# Fitting a helical minibinder to a nuclear transport factor 2 family protein

A phenylalanine projects from a helix of the target, a bacterial protein of the nuclear transport factor 2 family, with a glycine and an alanine as its small neighbours. The site around it takes in a glutamate on the same helix, nearby strands and a proline-rich loop.

Target sequence: MSKKGTKETNAVLDNHLAAGLRGDTEGVLSDFTEGSVLFLPQGPVRGIAELRGFYGAFLTKPPPGFPKAFELLRRDVDGEVAYIVWKAEPGILLATDTFLVRDGKIMVQTFAASFAA

The starting design is a minibinder of 89 residues: MERLMRRLARAGEAFLREAGRVLVEEKRRMYREEKRRGLLGEEGDRRWRQYLEVLKWSIEWLIAMFKFRADVAIRRYRIAEARRRGEPP

The two are predicted to dock like this:
């Protein structure tokens, strides 16, 4: 049984992936707010200004194989929560993200990746 | 304090760029030596070229993340100082 918010969360995830795969930093940021946080293994990234720095760096000079070799390995959406597992070889061997979506915006994201070198 | 933080960040970036250049140069020498000695087949040559591409990107990513974290630290320092003075961040 689908939880409330699953349709909205799917739509936000679709937009997030599409913007990221086309290298559109501002398109990615449109799904976030000043209250949003991205948790990285190296520490949190909070609010639009910091998120622009992170996503700008990643999308401007992406790892070899991103986005052309992007492969989505797992996608789970359950209410407000989305989870993905993906790769983009040779640069990214495996990555996961978790998203908490409310009112059409990503309030919380986690991201961790295994980079080849 | 902020000026000092910026100067240290620039020094750190310069160090990382030089260290990265040295590492890439050493790996390129290793690749060229194996190629010159006829030790590489088609797959070995492909593996070396791919490795060098990923290595160069990884170094630039490390530098980009260093700069990003330095910028975040400076911004958070400014916010904390504004709060200490009773000013809006």
């Amino acid at each position: 049984m689908s939880k409330k918010g699953t349709k909205e969360t799917n739509a936000v995830l679709d937009n997030h992936l599409a913007a990221g795969l086309r290298g559109d930093t501002e398109g990615v940021l449109s799904d976030f707010t000043e209250g949003s946080v991205l948790f990285l293994p190296q520490g949190p990234v909070r609010g639009i200004a910091e998120l622009r720095g992170f996503y700008g760096a990643f999308l401007t000079k992406p790892p070899p194989g991103f986005p052309k070799a992007f492969e989505l390995l797992r996608r789970d959406v359950d209410g407000e929560v989305a989870y993905i597992v993906w790769k983009a070889e040779p640069g990214i061997l495996l990555a996961t993200d978790t998203f908490l979506v409310r009112d059409g915006k990503i309030m919380v994201q986690t991201f961790a990746a295994s980079f080849a070198a | 304090m902020e000026r000092l933080m910026r100067r240290l960040a620039r020094a750190g970036e310069a160090f990382l760029r030089e260290a990265g250049r040295v590492l890439v140069e050493e790996k390129r020498r290793m690749y060229r030596e194996e190629k010159r000695r006829g030790l590489l087949g088609e797959e070995g040559d492909r593996r070396w070229r791919q490795y060098l591409e990923v290595l160069k990107w990884s170094i630039e990513w490390l530098i980009a993340m260093f700069k990003f974290r330095a910028d975040v630290a400076i911004r958070r320092y400014r916010i904390a100082e504004a709060r200490r003075r009773g000013e809006p961040p």

All structures and effects on binding described here are computed predictions, not measurements.

The binder meets the target with its second helix. At one end of the contact, binder residues Q50, E53, V54, W57 and S58 face the target's K61–P64 loop, P90 and F115–A117. In the middle, binder W61, M65 and F68 gather around that helical phenylalanine, target F54. At the other end, binder R69 meets target G43 and P44, while V72, R75 and R76 face target E50. Each variant is made from the best design so far and judged against it.

## Along the binding helix

Under W57L, predicted binding to the target is far worse. In the starting design, the binder's tryptophan lies against target P62, P63, P64 and F115 and hydrogen-bonds to the backbone of K61 and P62. A flat indole ring suits a run of prolines, and it carries a hydrogen-bond donor. Leucine offers neither the broad face nor the donor, which probably explains the loss, although the variant cannot be placed reliably enough to read its contacts. W57 stays.

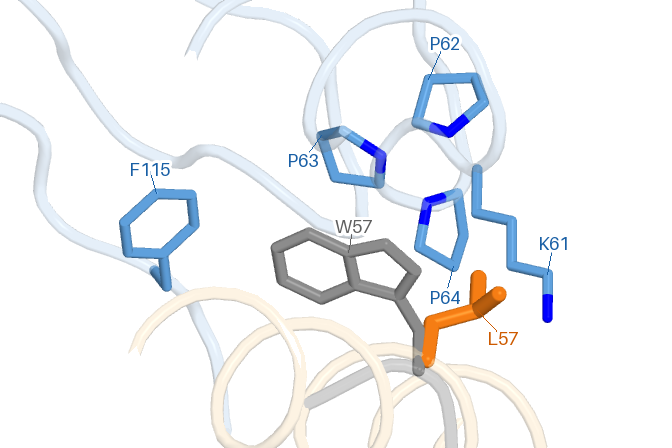
W57L laid onto the earlier design's pose, with the old side chain in gray, the new one in orange and target K61, P62, P63, P64 and F115 in blue. Throughout, dashed lines are the polar contacts of just the one model drawn; a bond that most other predictions lack is treated as absent in the text.

As a variant of the starting design, M65I is predicted to be a much weaker binder. The binder's methionine rests on target F54, whereas the isoleucine variant has no dependable placement on the target. Methionine is slender and flexible, and its sulfur pairs well with aromatic rings. Isoleucine is also hydrophobic, but it is shorter and branches next to the backbone, so it may be unable to reach F54 in the same way. M65 is retained.

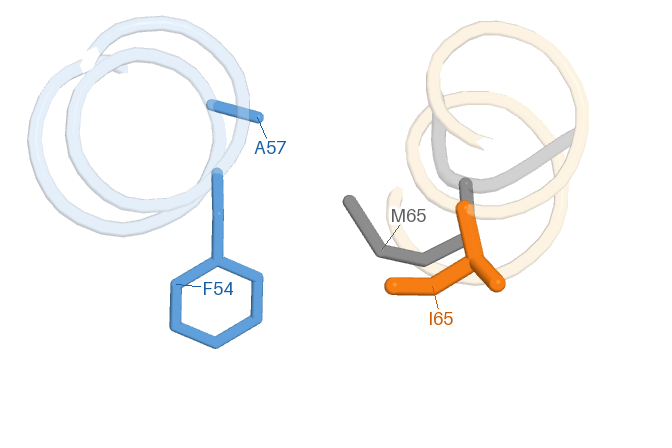
M65I laid onto the earlier design's pose, beside target F54 and A57.

R76I is flagged by the prediction for a possible large loss of affinity. The binder's arginine forms a salt bridge with target E50 but also sits near the positive charge of target R46. Isoleucine removes both the attraction and the repulsion, and the position of the binder becomes uncertain. The salt bridge seems to be worth more than the neighbouring charge costs, and R76 remains.

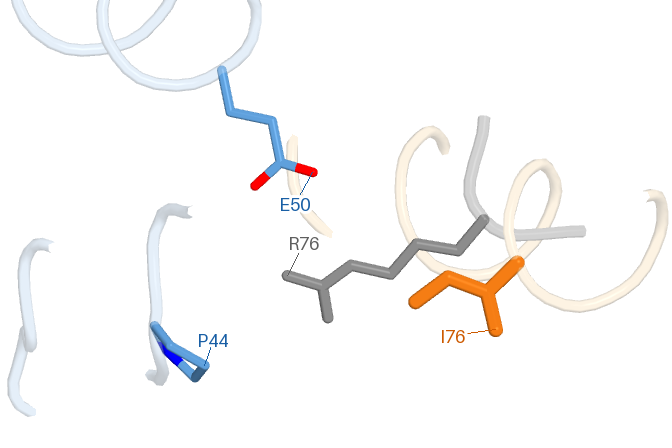
R76I with target P44 and E50.

In terms of predicted binding, Y51F is an improvement over the starting design. Position 51 lies on the binding helix, but neither tyrosine nor phenylalanine makes a lasting contact with the target, so the contacts do not explain the gain. Removing the hydroxyl might help the binder's own packing, though that is conjecture. Y51F is carried forward in the best design so far.

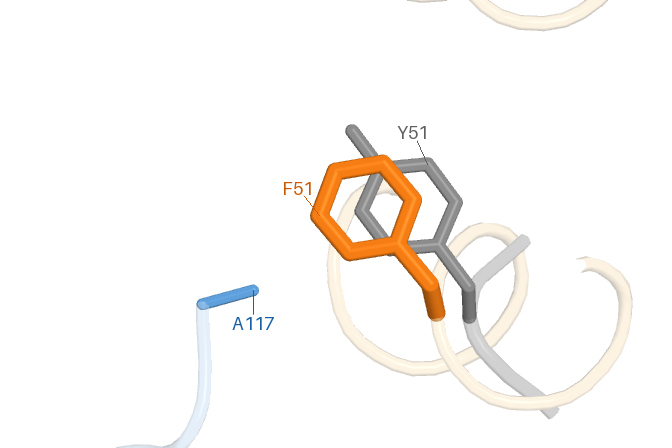
Y51F with target A117.

## The strand and the aromatic patch

Versus the best design so far, the R69L variant is expected to be the weaker binder. The binder's arginine lies against target G43 and hydrogen-bonds to the backbone of G43 and P44. Leucine cannot make those bonds and touches only target Q42. Binder R76 picks up a hydrogen bond to the P44 backbone, but this apparently does not compensate for position 69 leaving the strand. The mutation is dropped.

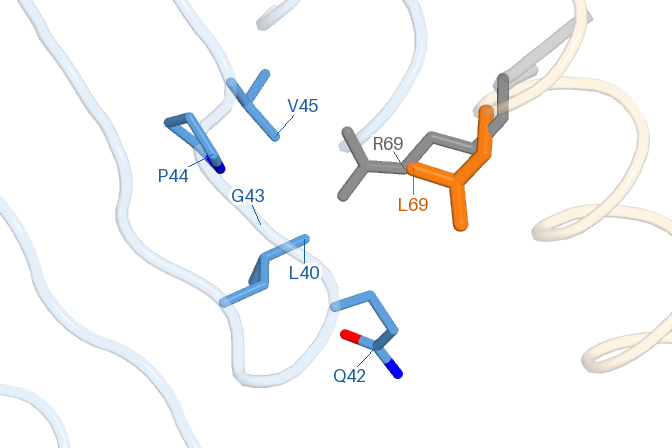
R69L with target L40, Q42, G43, P44 and V45.

The binder is changed by W61F, and modelled binding is impaired. Tryptophan at this position spans F54, A57 and F58 on the target helix. Phenylalanine keeps F58 and finds target F115, but gives up F54 and A57. Aromatic character alone thus seems insufficient: the larger ring system is probably needed to reach across the small alanine to both phenylalanines of the helix. W61 is kept.

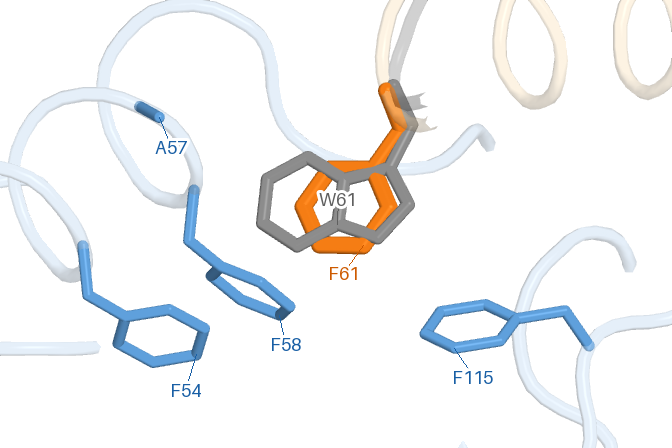
W61F with target F54, A57, F58 and F115.

## The prolines and the target's C-terminus

Under E53W, computed binding is far worse. The binder's glutamate leans on target P64 near the end of the interface. Tryptophan often stacks well on proline, yet here the prediction yields no trustworthy complex. The bulky ring may not fit, or the helix may benefit from a charged residue at this edge; without a reliable structure, the two cannot be told apart. E53 stays.

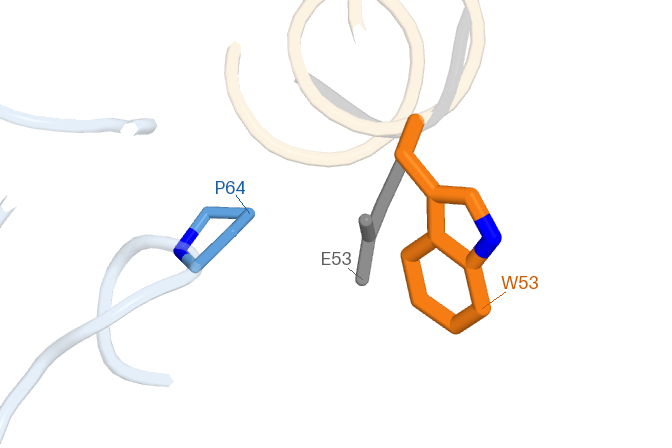
E53W laid onto the earlier design's pose, beside target P64.

As a variant of the best design so far, V54I is a weaker binder in the prediction. The binder's valine nestles among target P64, P90, G91, A116 and A117. Isoleucine, just one carbon larger, keeps P90 and the alanines but loses P64 and G91. One helical turn away, binder S58 also loses its hydrogen bond to the A117 backbone, which suggests that the extra bulk shifts the local fit. Valine is retained.

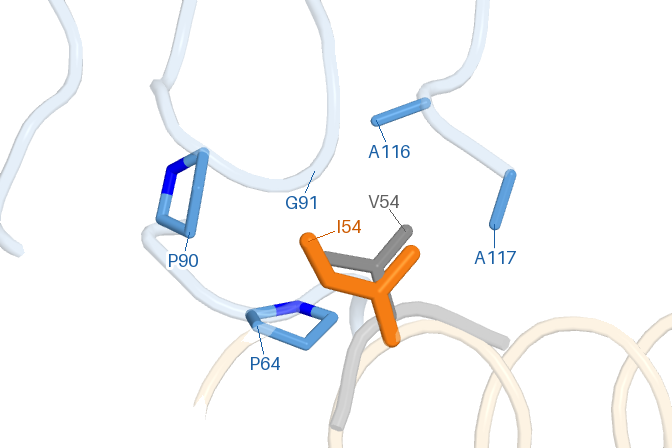
V54I with target P64, P90, G91, A116 and A117.

## The middle of the interface

The prediction flags R69W for a possible gain in affinity. Like leucine, tryptophan gives up the arginine's hydrogen bonds to the target backbone. Unlike leucine, it stays against target G43 while also covering Q42 and V45. Glycine has no side chain, so it leaves a flat stretch of strand on which a broad ring can lie.

Binder R76 again gains a hydrogen bond to the backbone of target P44. Because R69L gains that bond too and still fares worse, the wider coverage is the likelier source of the benefit. The best design so far now carries Y51F+R69W.

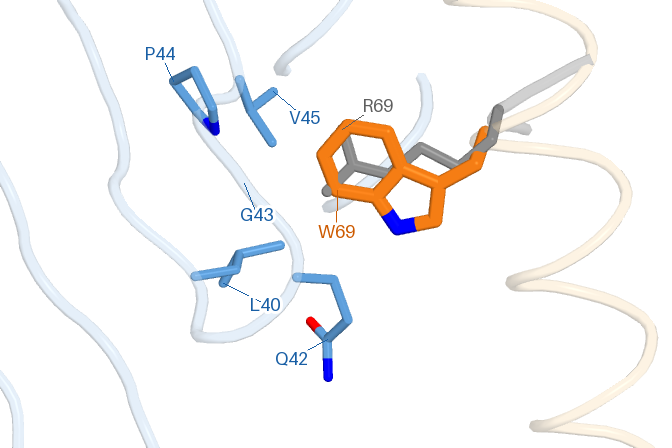
R69W with target L40, Q42, G43, P44 and V45.

In terms of predicted binding, W61F on this new background is a step backward. The exchange of contacts repeats: the smaller ring holds target F58 and adds F115 while releasing F54 and A57. A tryptophan at binder position 69 evidently does not make the one at 61 dispensable, and W61 remains.

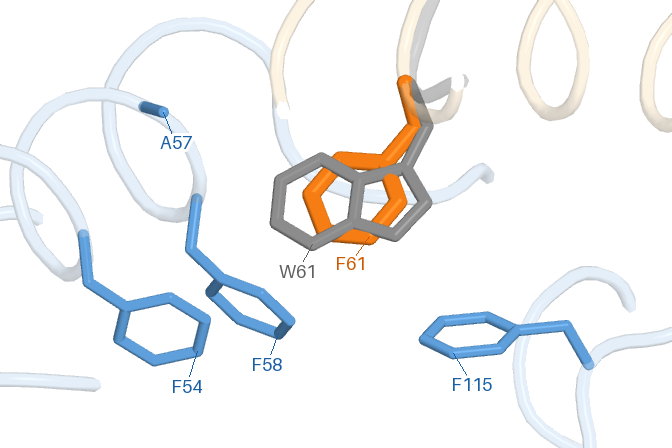
W61F with target F54, A57, F58 and F115 drawn around it.

## The loop end of the site

Versus the best design so far, the E60I variant is expected to be much the weaker binder. The binder's glutamate only grazes target K61, yet with isoleucine the binder can no longer be placed with confidence. So slight a contact does not account for so large an effect. Longer-range attraction to the lysine may matter, or a side chain branched next to the backbone may suit the helix poorly. E60 is kept.

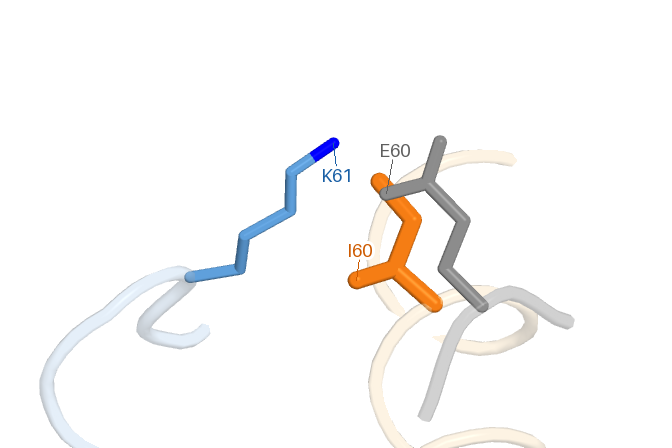
E60I laid onto the earlier design's pose, beside target K61.

The binder is changed by V54E, and what follows in the model is weaker binding. In the best design so far, valine touches target P64, P90, A116 and A117; glutamate keeps only P90 and A116. Proline and alanine side chains offer a carboxylate nothing in return for the water it must shed, so the charge is probably unwelcome. As with isoleucine, contact with P64 disappears. The mutation is set aside.

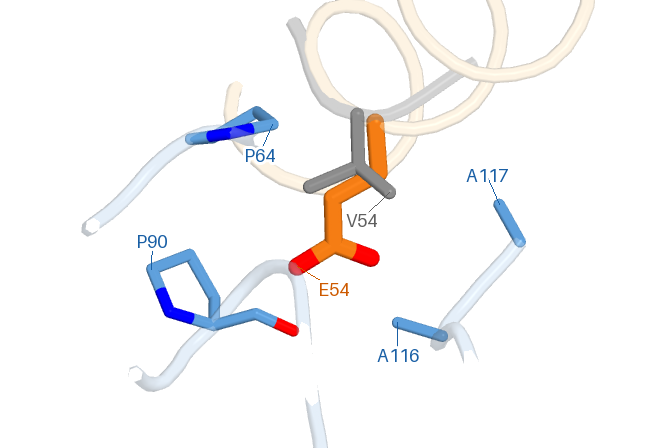
V54E with target P64, P90, A116 and A117.

Under L55V, predicted binding is essentially unaffected. Leucine and valine alike merely brush target A117, so shortening this binder side chain removes little from the interface. Farther along the helix, binder W69 adds a contact with target P44, without evident benefit. The best design so far keeps L55.

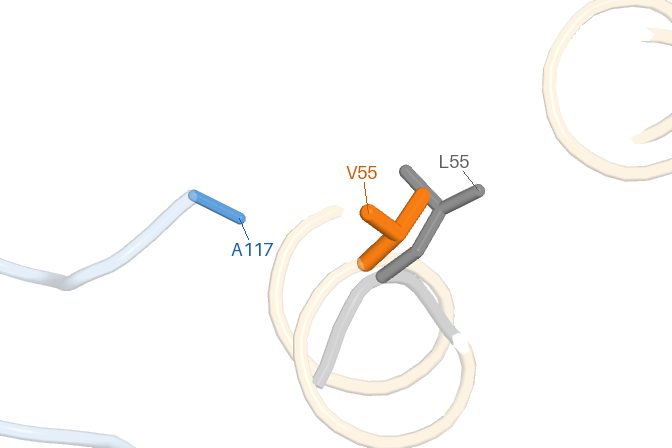
L55V with target A117.

As a variant of the best design so far, S58T is computed to be about as effective a binder. The binder's serine hydrogen-bonds to the backbone of target A116 and A117. Threonine keeps the bond to A117 and presses against that residue, but loses the bond to A116; binder W69 again adds target P44. The hydroxyl survives, and the small gains and losses plausibly cancel. S58 stays.

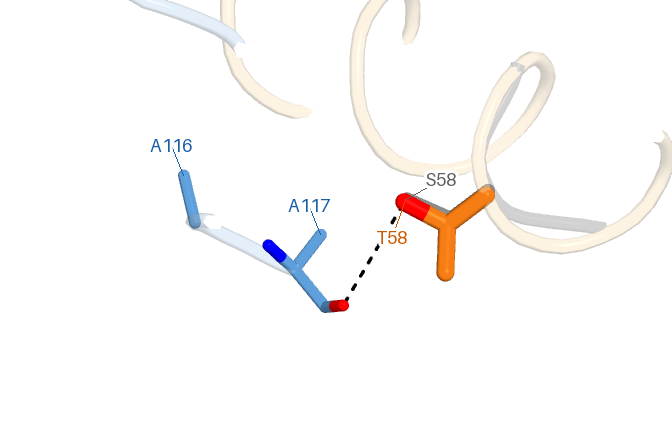
S58T with target A116 and A117.

V54L is flagged as making little or no difference to predicted affinity. Leucine loses the valine's contact with target A117 but holds P64, P90 and A116. Of the replacements tried at this binder position, it alone keeps P64 and it alone matches valine, which points to P64 as the contact that matters. Leucine and isoleucine are the same size, so shape probably counts for more than volume, although the two are tested on different backgrounds. V54 is retained.

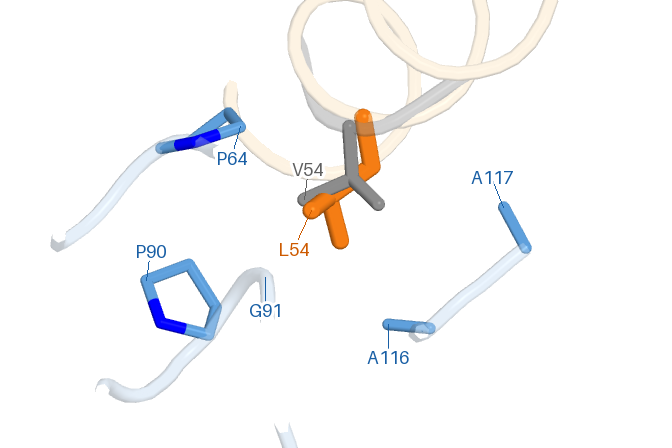
V54L with target P64, P90, G91, A116 and A117.

## The face of the target helix

In terms of predicted binding, M65W is a large step backward. Where the binder's methionine rests on target F54, tryptophan touches Q42 instead. The disturbance spreads: binder W61 loses target F54 and gains F115, while binder Q50 and E53 part from target P90 and P64, respectively. The large ring appears to push the helix out of its seat. Taken with M65I, this suggests that the position needs a slim, flexible side chain, and methionine stays.

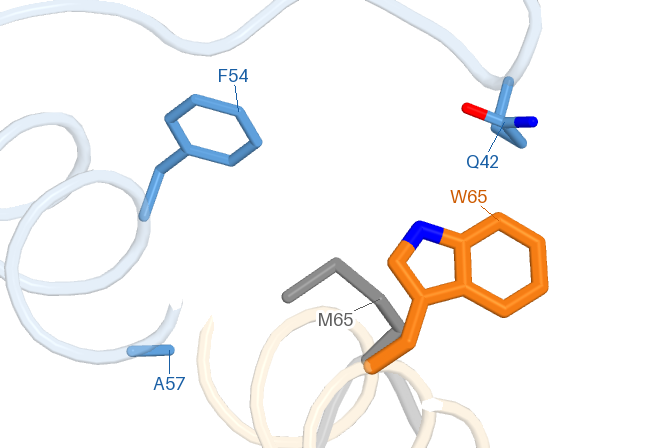
M65W with target Q42, F54 and A57.

## The whole interface

The best design overall is Y51F+R69W. It is predicted to bind far better than the starting design, and its interface is modelled with confidence.

Final sequence: MERLMRRLARAGEAFLREAGRVLVEEKRRMYREEKRRGLLGEEGDRRWRQFLEVLKWSIEWLIAMFKFWADVAIRRYRIAEARRRGEPP

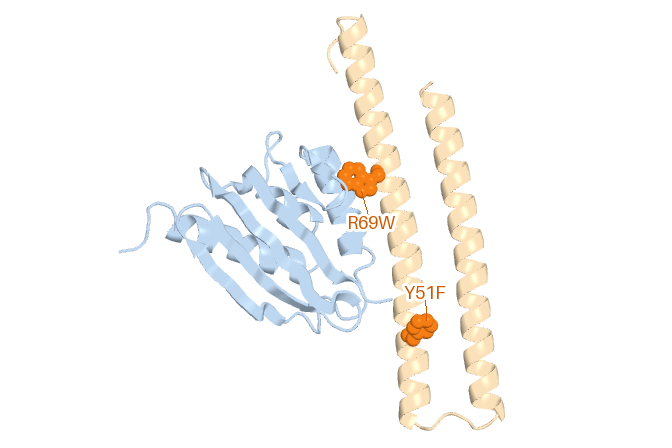
The whole final complex, with the target in pale blue, the binder in pale orange and the side chains changed by Y51F+R69W as orange spheres.

The predictions favor a helix that lays broad aromatic rings on this target: binder W57 against the proline-rich loop, W61 across target F54, A57 and F58, and W69 over target Q42, G43 and V45. Between them, a flexible methionine at binder position 65 fits against F54, alongside F68, which is not varied here.

At the loop end, they favor valine or leucine at binder position 54, in contact with target P64, and accept serine or threonine at 58 for bonding to the target's C-terminal backbone. They also prefer glutamates at 53 and 60 and phenylalanine at 51, for reasons the contacts leave open. At the opposite end, they favor arginine at 76, which joins R75 in pairing with target E50.

The changes to avoid are smaller residues in place of W57 or W61, leucine at 69, a branched or bulky residue at 65, and isoleucine or glutamate at 54. Adding hydrophobicity at the rim is no safer: each hydrophobic replacement tried at binder E53, E60 and R76 is predicted to weaken binding greatly.